# Side-chain substitutions in a minibinder against a Spirurina UDENN domain protein

The starting design is a 94-residue, three-helix minibinder modelled against a UDENN FLCN/SMCR8-type domain-containing protein from Spirurina. Its second helix lies along a largely hydrophobic surface of strands, helices and loops.

Target sequence, possibly a single domain: MSIVDASVVWNKRSVDPWNRVTCCKEPVLTVIEFCQVQGPRPLYTHPANTGPHLDLDSVAIWLMSSEAIHGSSLIVYNQQMAIYACVHHSTLLDLHARAFQRPISIALLTAVKPTTAIFKKFNEITRRLLSPLLVCNRTLFKFASFPSFMFS

Starting binder sequence: DEDEDEDEDEEEEEEEYEELEEELEEIEEELDELEEEDLSDEEAKERLHRLLLRMLAVFPAMVFFEDDHPEFAEAKREVYRSQRRRRRRRRRRR

The first helix forms salt bridges with target Lys121 and Arg128, while the third meets the target loops around Pro27 and Val112. All structures and binding effects described here are computed, and none is measured.

Each variant is compared with the parent sequence, the best design so far. Substituted residues always belong to the binder, and their contact partners to the target.

## Glutamate 35 to leucine, leucine 53 to threonine and leucine 56 to methionine

Glu35 pairs with target Arg128, Leu53 touches Tyr44, and Leu56 contacts Leu29, Val31, Tyr44 and Phe151. The predicted effect is negative. In a shifted pose, Leu35 trades the salt bridge for packing around Cys136, Thr53 lacks a stable partner, and Met56 loses Phe151. Any of these changes could be responsible.

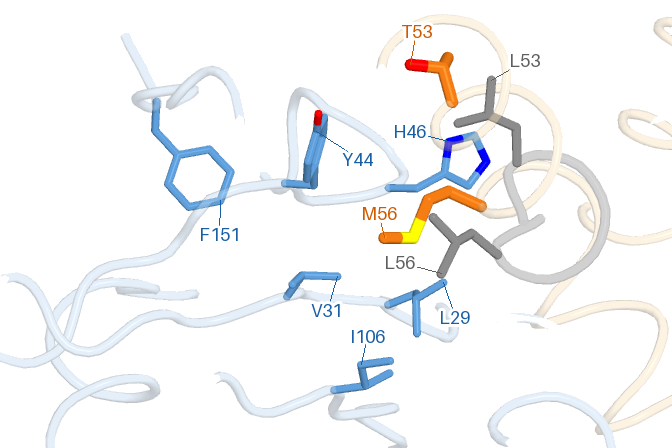
Leucine 56 to methionine and leucine 53 to threonine near target Leu29, Val31 and Tyr44, with old side chains gray, new ones orange and target residues blue. Here and below, any dashes link polar atoms that lie close in one sampled model; only those that persist from model to model count as bonds in the text.

## Proline 60 to valine

Pro60 nestles against target Pro27, Val28, Leu29 and Leu108. Valine has a strongly negative predicted effect, and the binder can no longer be placed reliably. Proline's compact ring, or its influence on helix shape, may be what fits here.

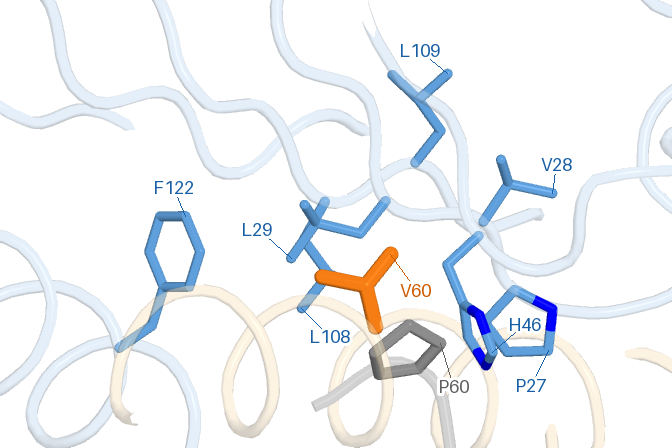
Proline 60 to valine, overlaid on the parent pose near target Pro27, Val28, Leu29 and Leu108.

## Phenylalanine 64 to leucine

Phe64 rests on target Glu26 and Pro27. The predicted effect is neutral, so the parent sequence stands. Leu64 keeps only Pro27, suggesting that the aromatic ring is dispensable.

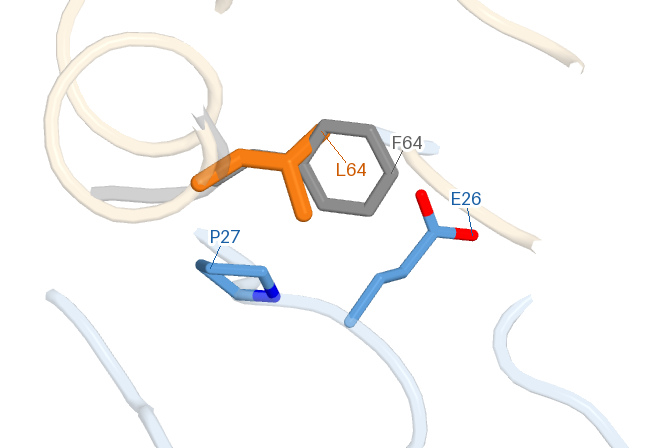
Phenylalanine 64 to leucine beside target Glu26 and Pro27.

## Lysine 45 to glutamate, alanine 57 to leucine and phenylalanine 59 to isoleucine

Lys45 lies against target Cys136, Leu140, Phe141 and Phe149, Ala57 against His46, and Phe59 against Leu108, Lys121, Phe122 and Ile125. Together the substitutions have a strongly negative predicted effect. The binder adopts a different pose, where Glu45 keeps only Phe149, Leu57 retains His46, and Ile59 meets Leu29, Ile125 and Leu129. Disrupted packing is a plausible cause, though the contributions cannot be separated.

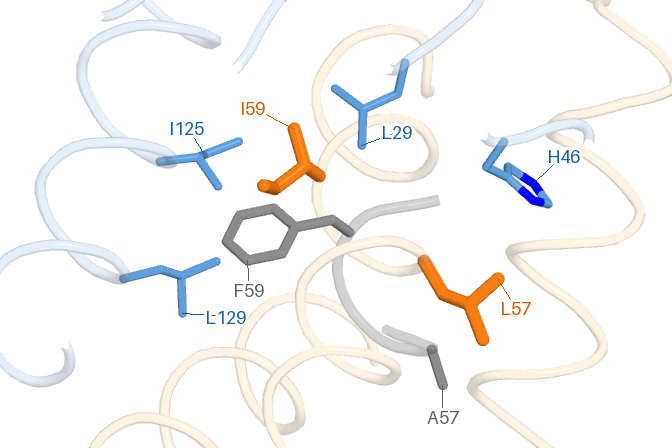
Phenylalanine 59 to isoleucine and alanine 57 to leucine near target Leu29, His46 and Ile125, with the parent overlaid on the new pose.

## Glutamate 66 to valine

Glu66 touches target Ile118. With valine, the predicted effect is strongly negative. Val66 reaches Ala117, Ile118 and Lys121, so local contacts do not explain the result. The cause may lie in an accompanying shift that takes binder Leu24 and Glu28 off target Ile125.

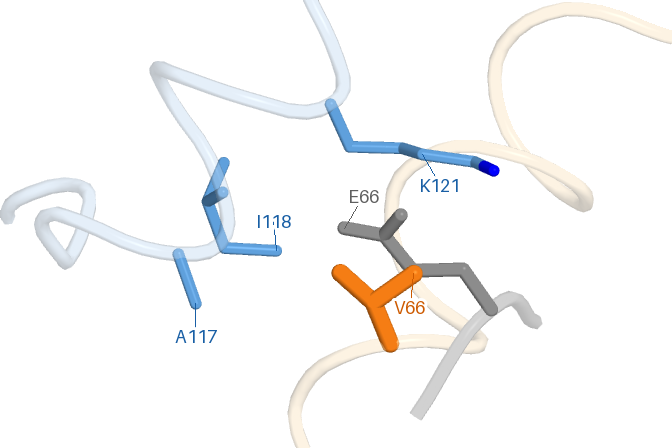
Glutamate 66 to valine near target Ala117, Ile118 and Lys121, with the parent overlaid on the new pose.

## Alanine 44 to asparagine

Ala44 only grazes target Cys136. This substitution's predicted effect is negative. Asn44 finds no lasting contact and the pose shifts, perhaps because a polar amide suits this nonpolar edge poorly.

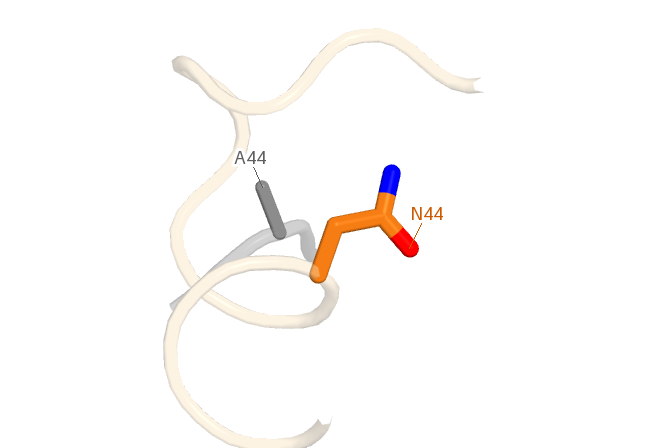
Alanine 44 to asparagine, with the parent overlaid on the new pose and no target residue near enough to draw.

## Methionine 55 to phenylalanine

Met55 contacts target Ile125 and Leu129. The predicted effect is positive, and this variant becomes the parent sequence. Phe55 keeps both partners and adds Leu29 and Thr126. Its broad, rigid ring probably fills the hydrophobic space between the target's strand and helix better than flexible methionine.

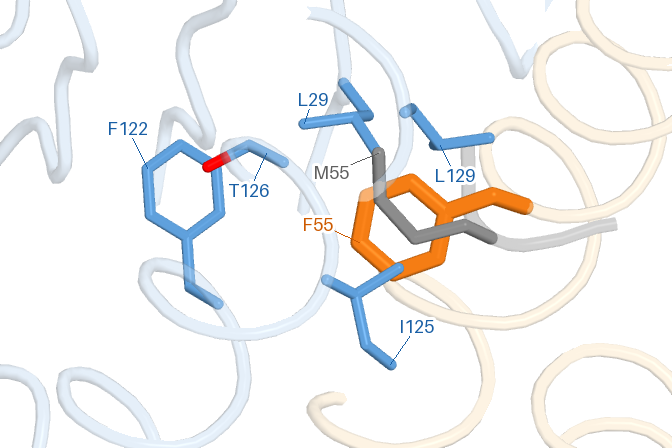
Methionine 55 to phenylalanine among target Leu29, Phe122, Ile125, Thr126 and Leu129.

## Alanine 44 to threonine, leucine 56 to alanine and valine 79 to leucine

Ala44 brushes target Cys136, Leu56 contacts Leu29, Val31 and Tyr44, and Val79 has no regular partner. The combination has a positive predicted effect, and all three substitutions are carried forward. Thr44 settles against Cys136, Ala56 keeps Leu29 and Tyr44, and Leu79 remains unengaged. Binder Phe55 gains target Phe122, and binder His49 hydrogen-bonds to the Phe149 backbone. The helix may sit more snugly, but no single substitution can be credited.

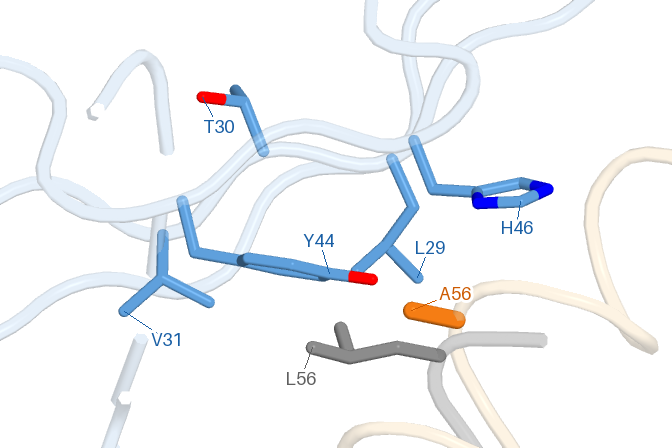
Leucine 56 to alanine near target Leu29, Val31 and Tyr44.

## Glutamate 28 to aspartate

Glu28 forms a salt bridge with target Lys121, close to the like-charged Glu124. Shortening it is predicted to be neutral, and the change is not kept. Asp28 bridges both Lys121 and Arg128, a gain possibly offset by binder His49 losing target Phe149.

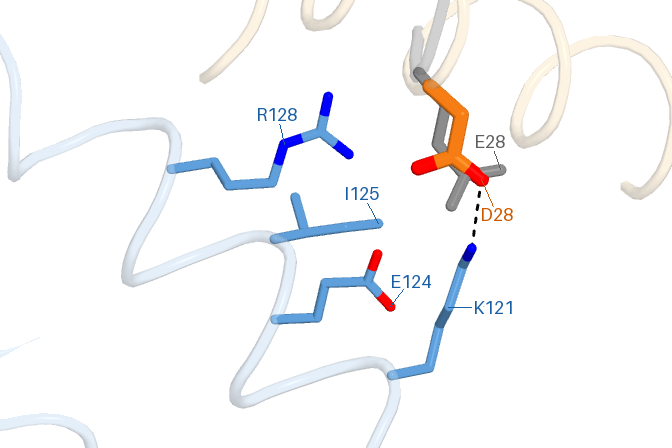
Glutamate 28 to aspartate near target Lys121, Glu124 and Arg128.

## Glutamate 28 to isoleucine, glutamate 46 to methionine and proline 60 to isoleucine

Glu28 pairs with target Lys121, Glu46 skims Phe149, and Pro60 sits against Pro27, Val28, Leu29 and Leu108. The predicted effect is strongly negative, and no dependable pose emerges. Given the earlier valine result, losing proline is the likeliest cause, although the other substitutions may contribute.

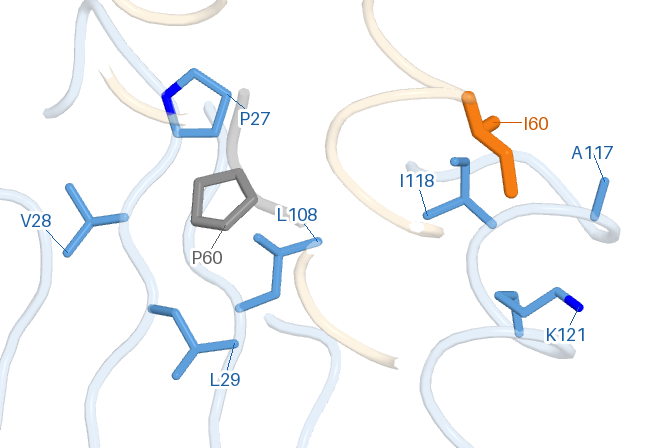
Proline 60 to isoleucine, overlaid on the parent pose near target Pro27, Leu29 and Leu108.

## Phenylalanine 59 to isoleucine

Phe59 now contacts target Leu108, Ile118, Lys121 and Phe122. Made alone, this substitution has a negative predicted effect. The pose shifts and Ile59 retains only Leu108 and Ile118, suggesting that a smaller, branched side chain cannot span the same surface.

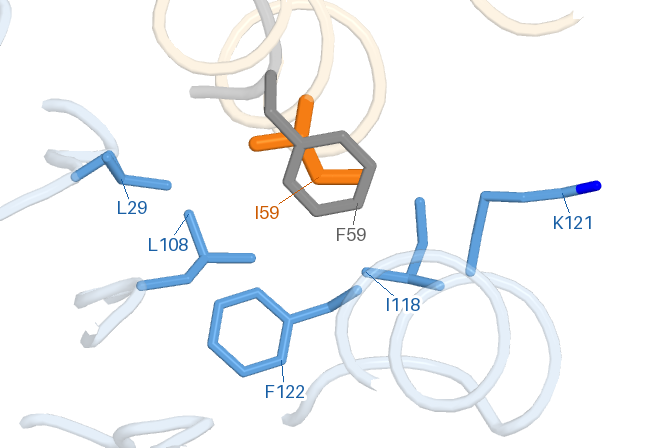
Phenylalanine 59 to isoleucine among target Leu108, Ile118, Lys121 and Phe122.

## Proline 60 to valine, valine 63 to alanine and histidine 69 to glutamine

Pro60 covers target Pro27 through Leu29 and Leu108, Val63 touches Pro27 and Ile118, and His69 meets Val112. Here the predicted effect is strongly negative. Val60 exchanges Leu108 for His46, Ala63 loses Ile118, and Gln69 keeps Val112. Proline's removal is again suspect, possibly compounded by thinner packing at position 63.

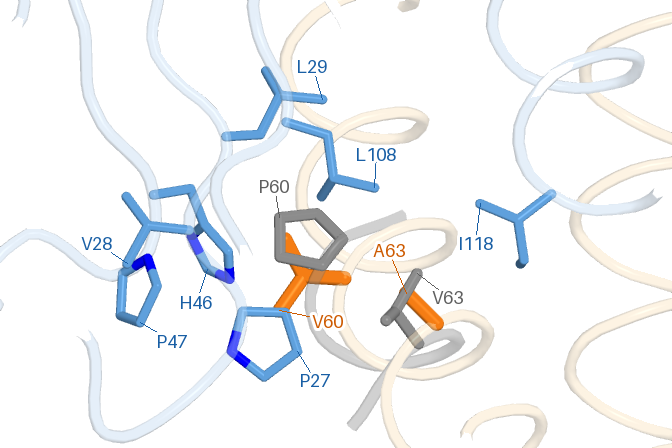
Proline 60 to valine and valine 63 to alanine near target Pro27, His46, Leu108 and Ile118.

## Leucine 24 to phenylalanine, leucine 34 to isoleucine and glutamate 37 to glycine

Leu24 lies on target Lys121 and Ile125, while Leu34 and Glu37 lack steady partners. A neutral predicted effect leaves the parent sequence in place. Phe24 touches the same two residues and the other positions stay unengaged, so the extra bulk seems to add little.

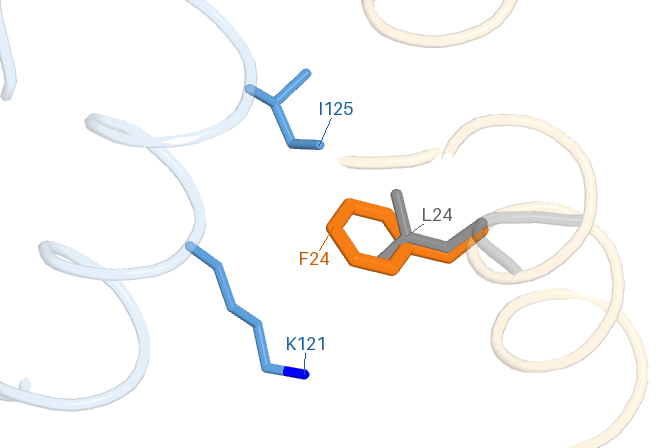
Leucine 24 to phenylalanine beside target Lys121 and Ile125.

## Phenylalanine 55 to glutamine

Phe55 is surrounded by target Leu29, Phe122, Ile125, Thr126 and Leu129. Glutamine's predicted effect is strongly negative, leaving the binder's placement uncertain. Burying an amide here would probably cost hydrogen bonds to water while sacrificing the ring's packing.

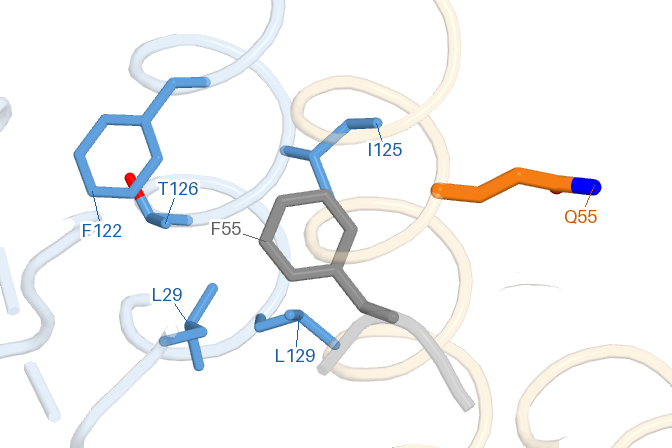
Phenylalanine 55 to glutamine, overlaid on the parent pose near target Leu29, Phe122, Ile125 and Leu129.

## Leucine 48 to alanine, phenylalanine 64 to serine and serine 82 to threonine

Leu48 contacts target Leu129, Pro132, Leu133 and Phe149, Phe64 touches Glu26 and Pro27, and Ser82 has no consistent partner. The predicted effect is neutral, and the variant is not retained. Ala48 keeps Pro132 and Leu133, Ser64 keeps Pro27, and Thr82 stays free. New packing in the shifted pose, including binder Leu31 on target Leu129, may compensate for the smaller side chains.

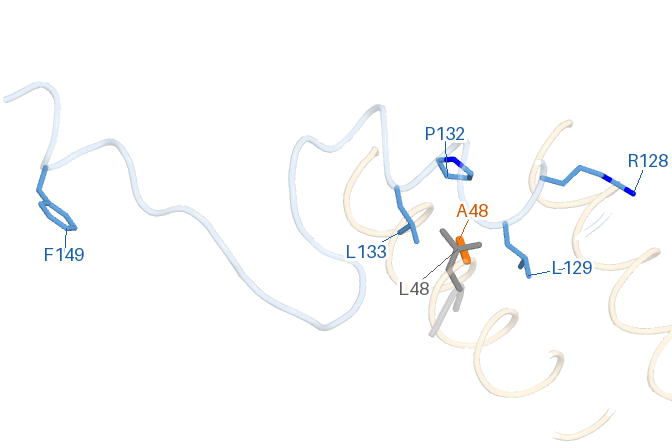
Leucine 48 to alanine near target Leu129, Pro132, Leu133 and Phe149.

## The final design and what the predictions favor

The best design carries alanine 44 to threonine, methionine 55 to phenylalanine, leucine 56 to alanine and valine 79 to leucine. It is predicted to improve on the start, and its interface is modelled with confidence.

Final binder sequence: DEDEDEDEDEEEEEEEYEELEEELEEIEEELDELEEEDLSDEETKERLHRLLLRFAAVFPAMVFFEDDHPEFAEAKRELYRSQRRRRRRRRRRR

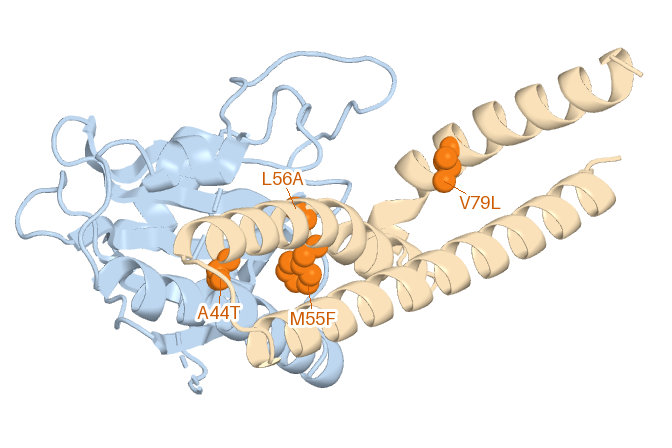
The final complex, with the target pale blue, the binder pale orange and substituted side chains as orange spheres.

The predictions favor a hydrophobic core on the binder's second helix: phenylalanine at 55 between target Leu29 and Ile125, phenylalanine at 59 against Leu108 and Phe122, and proline at 60 against Pro27 through Leu29. Threonine at 44 and alanine at 56 are favored as part of a combination with leucine at 79. Around this core, acidic binder residues 28, 32 and 35 pair with target Lys121 or Arg128, and binder His49 hydrogen-bonds to the target backbone, though the need for these contacts is not isolated.

Binder positions 24, 48 and 64 appear more tolerant. The predictions disfavor a polar amide at 55 or 44, isoleucine at 59, valine in place of Glu66, and branched replacements for Pro60.